# Antibody mutations at the interface with a Leptospira soluble ligand binding domain

The target is a soluble ligand binding domain-containing protein from Leptospira, and the sequence used here may be just one domain of it. The site is mostly loop, with some strand and a little helix, and it mixes acidic side chains, hydrophobic ones and exposed backbone.

Target sequence: MQKRIYSPEEIHVKITGPVKNPGIYTMESGATGKDLIERAGGLLPHVYVSLEENSLEQLLVDGQAIDLGKR

Starting antibody Fv: VH: QVQLVQSGAEVKKPGSSVKVSCKASGYTFTKSFMHWVRQAPGQGLEWMGWIYPKKGNTQYNEKFKGRVTITADKSTSTAYMELSSLRSEDTAVYYCARLNSLSGYWGQGTTVTVSS VL: DIQMTQSPSSLSASVGDRVTITCKASQNIDTLLAWYQQKPGKAPKSLISSASTLQSGVPSRFSGSGSGTDFTLTISSLQPEDFATYFCQQRLNGLYTFGQGTKVEIK

Predicted complex (target, then binder):
């Protein structure tokens, strides 16, 4: 049986605004804004956030801070 | 084992261009940031930029303002750094590196000498 | 641009000494700070990420601390193989800046 060992590549990103769990997240390289919102528990109900489709697919970079606005 | 193997040393004249290659193995090349860093003789490390090969996104150090181009060939798992309009100050060892990896991996370095 | 300033620029120490190297960022970079070791004629080697996370295969005598603007690399008991130059590096917003380096000489 072959045991797989991999060397993950990680980035650290911060999300604030109307998400369930604002905070700092460790994500794998290649993560997008959509992945981060999902990790943060999704958008809060009852809060309108105008999200452009291309912003959900934007590549996250190390040390990025994403602010979705007021809660 | 992760390996980053760079192309050989180059001697260039001022005003010309150099293109350094970095062949990656032992990991998923397309899903990892690849950085280029240089070091002039007797000096510190200078970050030049990165590429994310799967999407082709790049970011460059403003200092190199249009002189540097970083590319990747996904079919050969090879990253490239091209520096144009060479000057004597560009004499350095150029490294490719995975700076976002938990274990960190650096190529062996490529010496580029710019002399008239 | 974020500037990274290391102190001291060089030092001499004996085997067994505790060595402390500091790095100061020109603005708050949270914990987005890494440390590298470079021996003469060799590529740099990653030591610490996220200010304090020891990289794989790095001896436990190395440790990192700090957040915000002030960061420290500590070697608890200097060994002969620790003769090298050490660099800090910030990673805020996908931009990378190295400190000027600290040369450690063993006497």
């Amino acid at each position: 049986m072959q045991k797989r060992i991999y060397s993950p590549e990680e980035i650290h990103v911060k999300i604030t605004g109307p998400v369930k769990n604002p905070g700092i997240y460790t994500m794998e390289s290649g993560a997008t804004g959509k992945d981060l919102i999902e990790r943060a528990g999704g958008l809060l109900p009852h809060v309108y956030v105008s999200l452009e489709e291309n912003s959900l697919e934007q590549l996250l970079v190390d040390g990025q801070a994403i602010d979705l606005g007021k809660r | 084992q992760v390996q980053l193997v760079q192309s050989g040393a180059e001697v260039k004249k001022p005003g010309s261009s150099v293109k350094v290659s970095c062949k990656a193995s032992g990991y998923t090349f397309t899903k990892s940031f690849m950085h280029w860093v240089r070091q002039a003789p007797g000096q510190g490390l200078e970050w030049m930029g990165w590429i994310y090969p799967k999407k082709g996104n790049t970011q460059y150090n403003e200092k190199f303002k249009g002189r540097v181009t970083i590319t990747a060939d996904k079919s050969t798992s090879t990253a490239y750094m091209e520096l144009s309009s060479l000057r004597s100050e560009d004499t350095a060892v150029y490294y490719c590196a995975r700076l976002n990896s938990l274990s960190g991996y650096w190529g062996q370095g490529t010496t580029v000498t710019v002399s008239s | 641009d974020i500037q990274m300033t290391q102190s001291p620029s060089s030092l001499s120490a004996s085997v067994g000494d505790r060595v402390t190297i500091t790095c100061k960022a020109s603005q708050n970079i949270d914990t987005l700070l890494a440390w590298y070791q470079q021996k003469p004629g060799k590529a740099p080697k990653s030591l610490i990420s996220s200010a304090s996370t020891l990289q794989s295969g790095v001896p436990s005598r190395f440790s990192g601390s700090g957040s915000g603007t002030d960061f420290t690399l500590t070697i608890s008991s200097l060994q002969p193989e620790d003769f090298a130059t050490y660099f800090c590096q910030q990673r805020l917003n996908g931009l990378y800046t190295f400190g000027q380096g600290t040369k450690v000489e063993i006497k």

Every structure and binding effect here is a computer prediction, not a measurement. Numbering runs sequentially along each chain rather than following an antibody scheme, and antibody residues are always labelled heavy or light.

In the starting model, heavy Phe33, Trp50 and Tyr52 lie against a patch formed by target Ser29, Gly30, Leu59 and Val61. Heavy CDR3 reaches the region around target Glu9, while the light chain meets target Asp62 and Gly63. Each step mutates the best design so far and is compared with it.

## Step 1: heavy T28N + K55R

With heavy T28N + K55R, predicted affinity rises sharply. Heavy Lys55, in CDR2, hydrogen bonds to the backbone of target Glu57. Arginine keeps that bond and also lies against target Leu59, as its long side chain and flat guanidinium group allow. In CDR1, heavy Thr28 has no stable contact, and its replacement only grazes target Tyr6. Nearby, heavy Tyr52 gains a hydrogen bond to the backbone of target Ser29.

The arginine has the more visible role, but the two mutations arrive together and the credit cannot be divided. Both are carried forward.

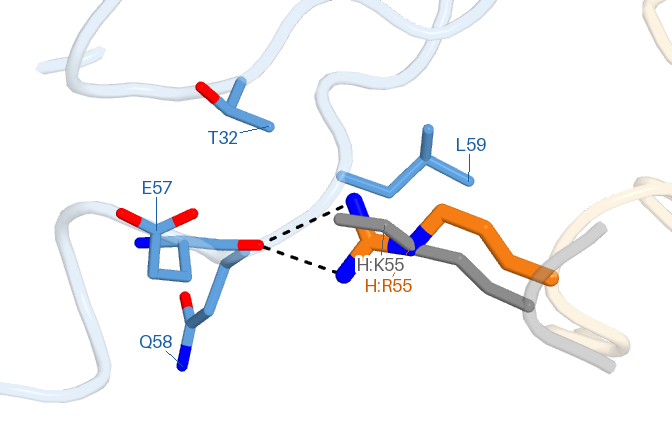
Heavy K55R beside target Glu57, Gln58 and Leu59, with the old side chain gray, the new one orange and target residues blue. Throughout, dashed lines are the polar contacts of just the one model drawn; the description keeps to bonds found in a majority of the models.

## Step 2: heavy F33I

Heavy F33I brings a steep fall in predicted affinity. The CDR1 phenylalanine packs against target Ser29, Leu59 and Val61, while its backbone hydrogen bonds to target Glu9. Isoleucine is also hydrophobic, but it is shorter and branches close to the backbone, so it probably cannot cover the same surface. The variant has no reliable docked model, which leaves its own contacts unknown.

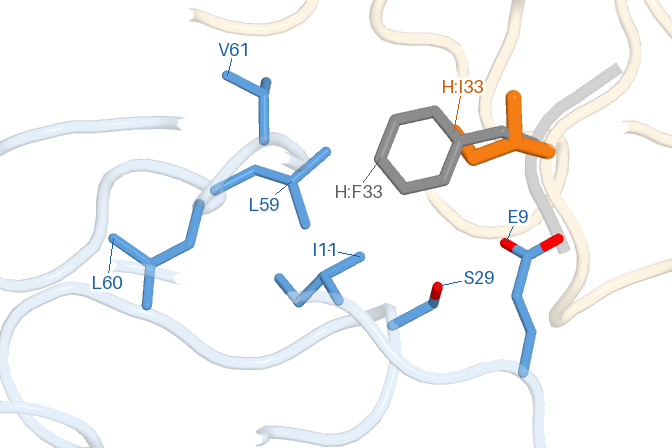
Heavy F33I laid onto the earlier design's pose, near target Glu9, Ser29, Leu59 and Val61.

## Step 3: heavy N28T + Y52F

Predicted affinity drops a long way with heavy N28T + Y52F. The first mutation restores the starting threonine, giving up a marginal contact with target Tyr6. The second removes the hydroxyl from a CDR2 ring that rests on target Ser29, Gly30 and Leu59 and hydrogen bonds to the Ser29 backbone. Losing that polar anchor is a plausible cause, though the reversion may contribute and the new complex is too uncertain to inspect.

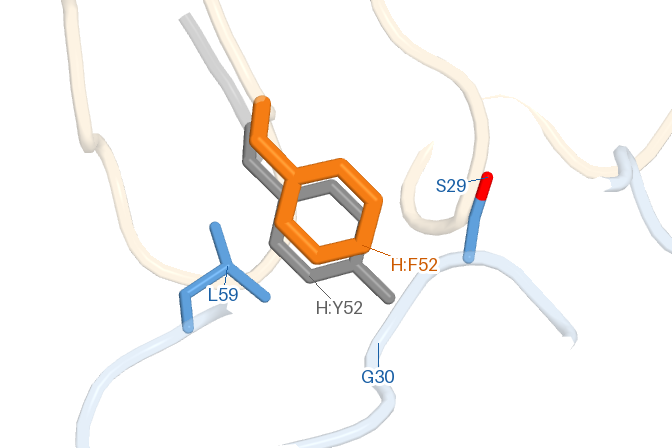
Heavy Y52F with target Ser29, Gly30 and Leu59.

## Step 4: heavy F33N + N57I

Combining heavy F33N + N57I lowers predicted affinity heavily. Heavy Phe33 becomes small and polar, a poor chemical match for target Leu59 and Val61. Heavy Asn57, which touches target Leu59 from CDR2, becomes hydrophobic. No dependable pose emerges. Given step 2, losing the ring could be enough to explain the result, so this says little about isoleucine at heavy 57.

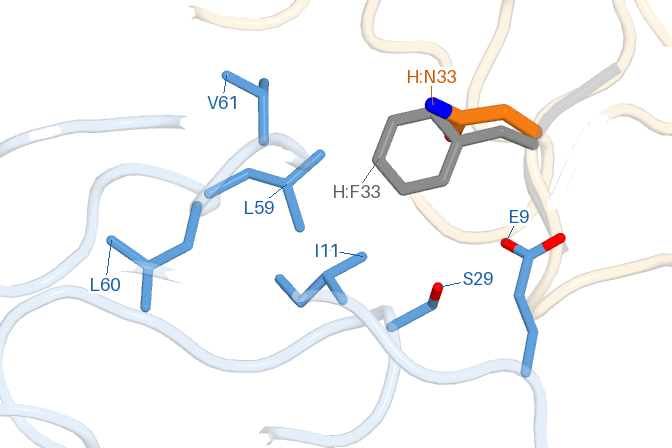
Heavy F33N superimposed on the earlier design's pose, with target Ser29, Leu59 and Val61.

## Step 5: heavy R98G

After heavy R98G, predicted affinity is far lower. In the best design so far, this arginine at the base of CDR3 forms a salt bridge with target Glu9. Glycine removes the charge and makes the backbone more flexible. Either could matter, and the variant cannot be placed on the target with confidence.

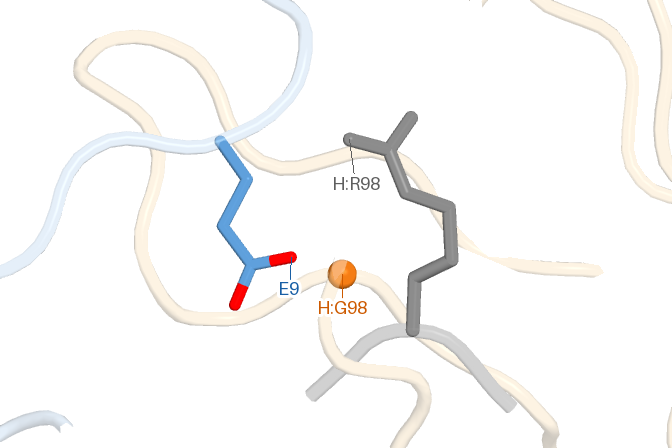
Heavy R98G and target Glu9.

## Step 6: heavy R98M + light L92M

Heavy R98M + light L92M also sends predicted affinity down sharply. Methionine keeps much of the length of heavy Arg98 but cannot form its salt bridge with target Glu9. Light Leu92, in CDR3, only brushes target Gly63. The missing charge is the likelier culprit, although the pair is not separated and there is no trustworthy pose to check.

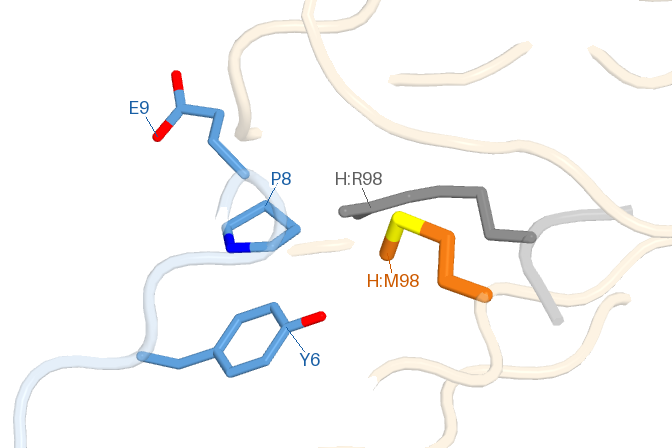
Heavy R98M near target Tyr6, Pro8 and Glu9.

## Step 7: heavy Y27K + N57D

Predicted affinity falls with heavy Y27K + N57D. Heavy Tyr27 makes glancing contact with target Tyr6, and the lysine finds no steady partner. Aspartate at heavy 57 packs on target Leu59 as asparagine does, but puts a charge beside a hydrophobic side chain.

Elsewhere, target Glu9 loses both its packing against heavy Ser32 and its salt bridge with heavy Arg98. Perhaps heavy Tyr27 helps hold CDR1 and its neighbors in place, but either mutation could be responsible.

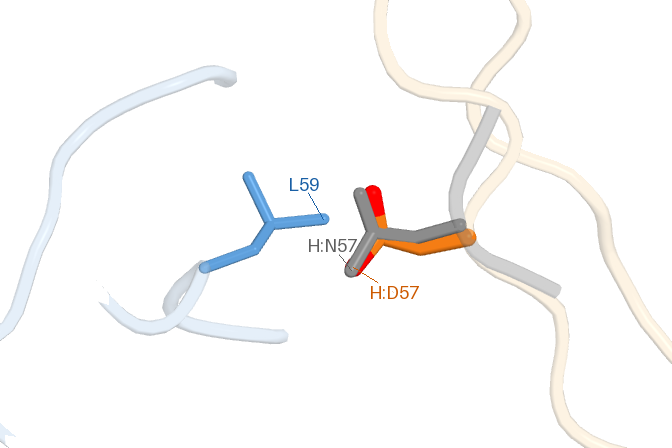
Heavy N57D next to target Leu59.

## Step 8: light L32E

A large fall in predicted affinity follows light L32E. This CDR1 leucine packs against target Gly63, where the lack of a side chain lets a nonpolar group approach the backbone closely. Glutamate would bring a negative charge into that contact, one residue from target Asp62. Repulsion and the cost of shedding water are reasonable explanations, though the modelled pose is too doubtful to confirm them.

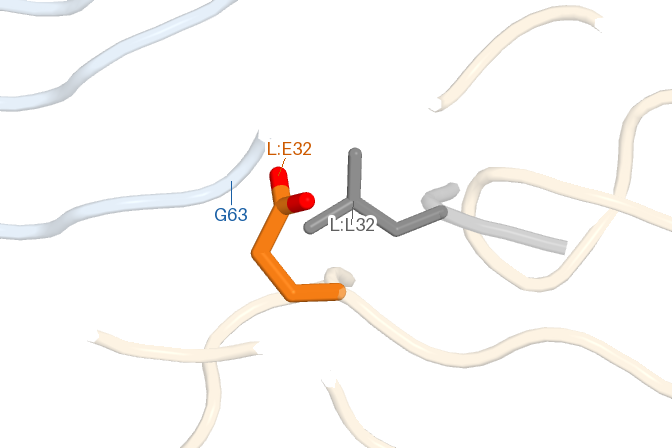
Light L32E beside target Gly63.

## Step 9: heavy R98V

Heavy R98V cuts predicted affinity severely. Valine is short and uncharged, so it cannot replace the salt bridge to target Glu9, and no convincing complex results. Since valine restricts the backbone, extra flexibility now looks less likely as the whole explanation for step 5. What glycine, methionine and valine all lack is the positive charge.

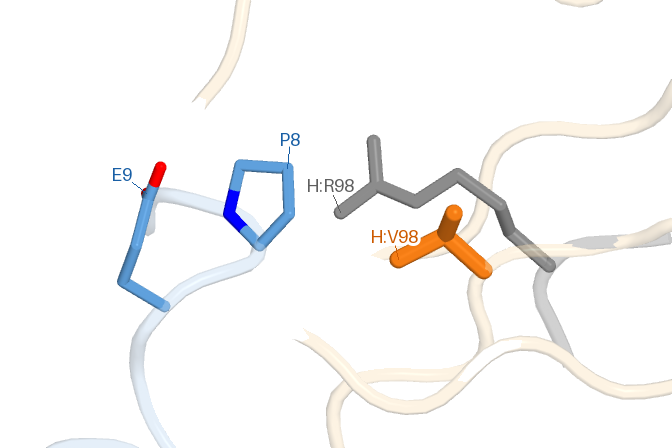
Heavy R98V with target Pro8 and Glu9.

## Step 10: heavy S32Q + R98Y

With heavy S32Q + R98Y, predicted affinity ends up far below the best design so far. Both original residues contact target Glu9, heavy Ser32 by packing and heavy Arg98 by charge pairing. Glutamine may crowd the serine's space, and tyrosine offers a hydrogen bond donor but no charge. The binding mode is unresolved, and the loss of arginine could account for the fall without any help from the glutamine.

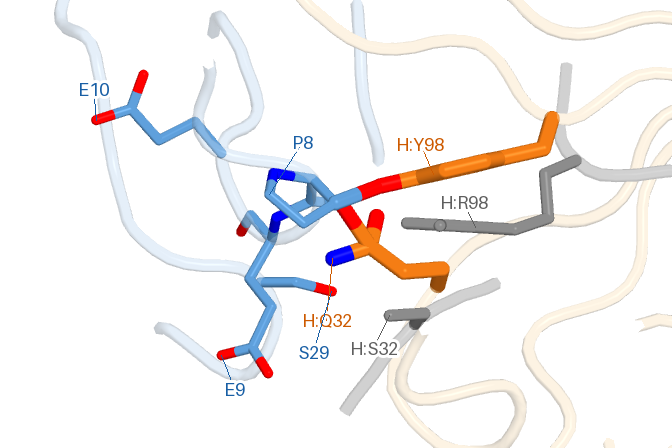
Heavy S32Q + R98Y near target Pro8, Glu9, Glu10 and Ser29.

## Step 11: heavy F33Y

Predicted affinity plunges with heavy F33Y. The ring that packs on target Ser29, Leu59 and Val61 is retained, and only a hydroxyl is added. That group may clash or be buried without a partner, but no credible pose is available to tell. Together with the isoleucine and asparagine variants, this suggests a snug site that needs both the shape and the nonpolar edge of phenylalanine.

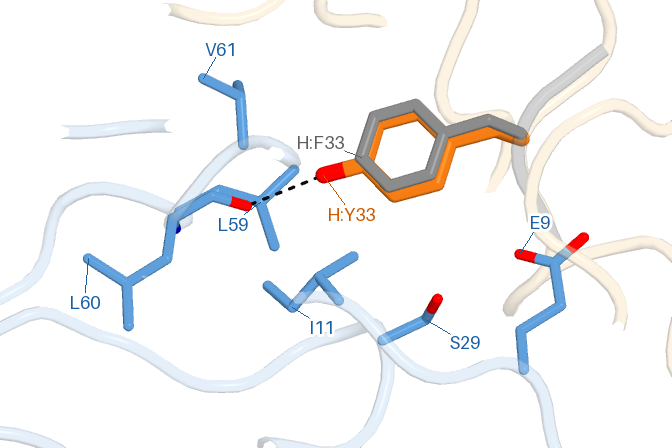
Heavy F33Y among target Glu9, Ile11, Ser29, Leu59 and Val61.

## Step 12: heavy Y27M + Y52Q

The pair heavy Y27M + Y52Q leaves predicted affinity much lower. Methionine replaces the ring that skims target Tyr6. Glutamine at heavy 52 can still hydrogen bond, but lacks the broad face that tyrosine lays on target Ser29, Gly30 and Leu59. That looks like the greater loss, though with two changes and no settled pose it remains an inference.

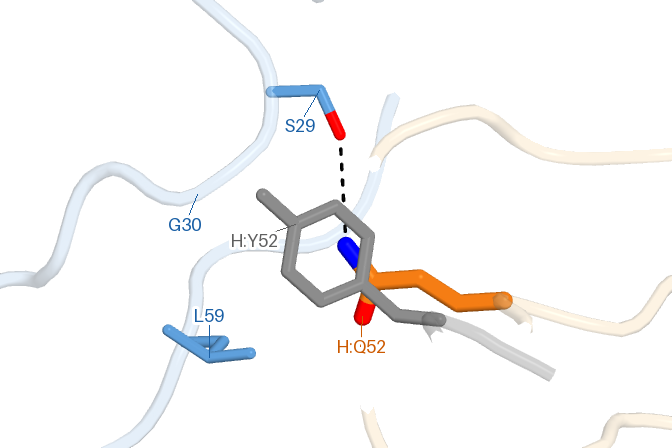
Heavy Y52Q facing target Ser29, Gly30 and Leu59.

## Step 13: heavy N100T + light G94Q

Heavy N100T + light G94Q produces a major fall in predicted affinity. Heavy Asn100 packs on target Glu9, and the branched threonine may fit there less well. Light Gly94 makes a backbone-to-backbone hydrogen bond with target Asp62. Glutamine has the same backbone atoms, but its side chain could prevent so close an approach or bend the loop. The variant's placement is uncertain, and neither CDR3 mutation can be singled out.

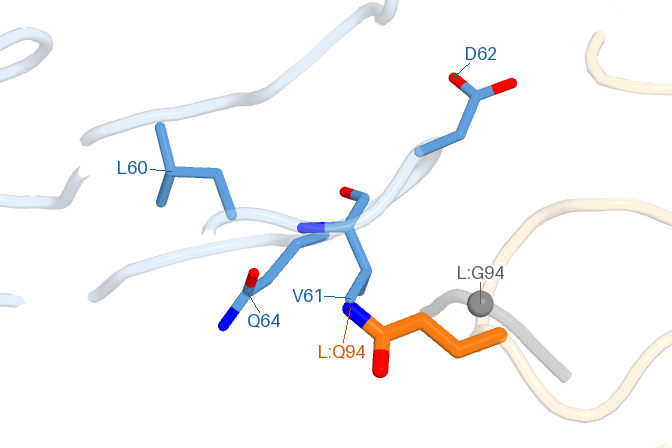
Light G94Q laid onto the earlier design's pose, near target Leu60, Val61, Asp62 and Gln64.

## Step 14: heavy N28W + Y52H

Predicted affinity falls steeply for heavy N28W + Y52H, again without a usable pose. Tryptophan adds bulk where heavy Asn28 only grazes target Tyr6. Histidine offers a ring and a hydrogen bond donor, but may be too short to reach the target Ser29 backbone as heavy Tyr52 does. Phenylalanine, glutamine and histidine each give up part of what tyrosine supplies, although each is tested alongside another mutation.

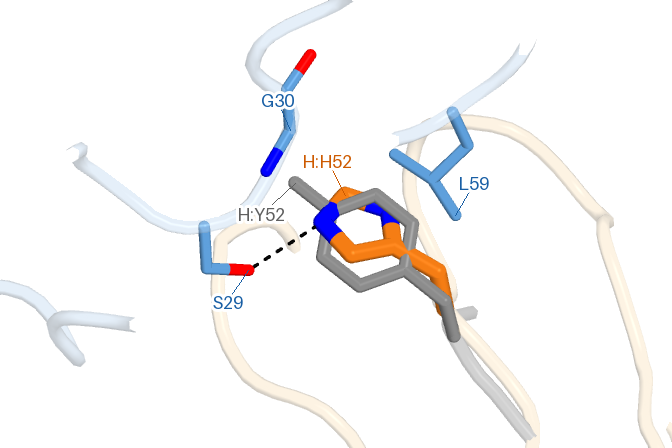
Heavy Y52H against target Ser29, Gly30 and Leu59.

## Step 15: light R91N

With light R91N, predicted affinity rises. The CDR3 arginine packs on target Asp62 and forms a salt bridge with it. Asparagine instead hydrogen bonds to both the side chain and the backbone of that aspartate, and heavy Asn100 gains a hydrogen bond to target Glu9. The compact amide may simply fit this loop better, with well-placed hydrogen bonds outweighing the lost charge pair. The mutation is kept.

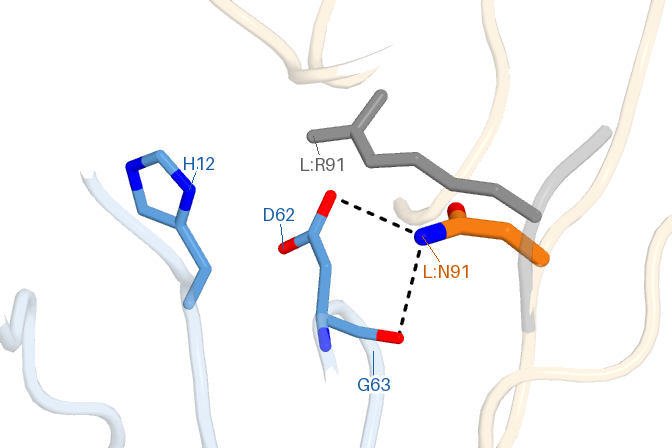
Light R91N with target His12, Asp62 and Gly63.

## The final design

The best design overall carries heavy T28N + K55R and light R91N. Its predicted affinity is far above that of the start, and its interface is modelled with moderate confidence.

Final sequence: VH: QVQLVQSGAEVKKPGSSVKVSCKASGYNFTKSFMHWVRQAPGQGLEWMGWIYPKRGNTQYNEKFKGRVTITADKSTSTAYMELSSLRSEDTAVYYCARLNSLSGYWGQGTTVTVSS VL: DIQMTQSPSSLSASVGDRVTITCKASQNIDTLLAWYQQKPGKAPKSLISSASTLQSGVPSRFSGSGSGTDFTLTISSLQPEDFATYFCQQNLNGLYTFGQGTKVEIK

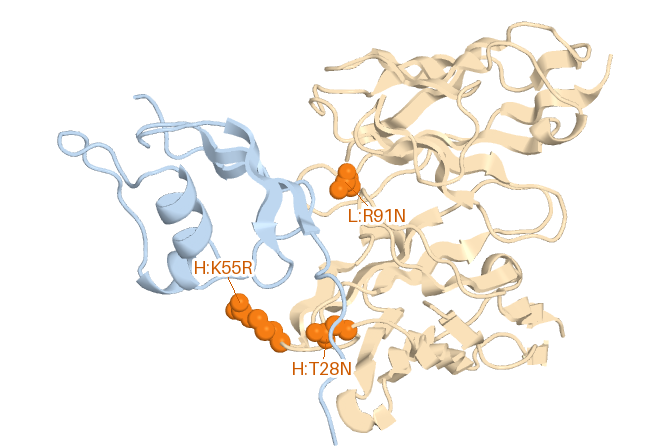
The whole final complex, with the target pale blue, the antibody pale orange and the side chains that differ from the start as orange spheres.

## What this target wants from a binder

On the patch made by target Ser29, Gly30, Leu59 and Val61, the predictions favor closely fitted aromatic rings. Phenylalanine at heavy 33 has the clearest support, since even tyrosine costs a great deal. Tyrosine appears preferred at heavy 52, where it both packs and bonds to target backbone. Heavy Trp50 covers target Val61 but is untested. At the edge, heavy Arg55 reaches target Glu57 and Leu59, though its benefit is seen only together with heavy Asn28.

The two main acidic contacts favor different partners. Target Glu9 is best served by arginine at heavy 98, with heavy Ser32 and Asn100 alongside, while target Asp62 does better with a neutral asparagine at light 91. Next to it, the models favor leucine over glutamate at light 32, and light Asn93 bonds to the backbone of target Gly63 and Ala65. The final model also pairs light Asp30 with target Lys14 and heavy Ser101 with target His12, neither probed by mutation.

The predictions argue against reshaping the heavy 33 and 52 rings, removing the charge at heavy 98, or placing an acid against target Gly63. They also caution against assuming that a salt bridge is always the best option, because here one seems essential and another is worth trading for hydrogen bonds.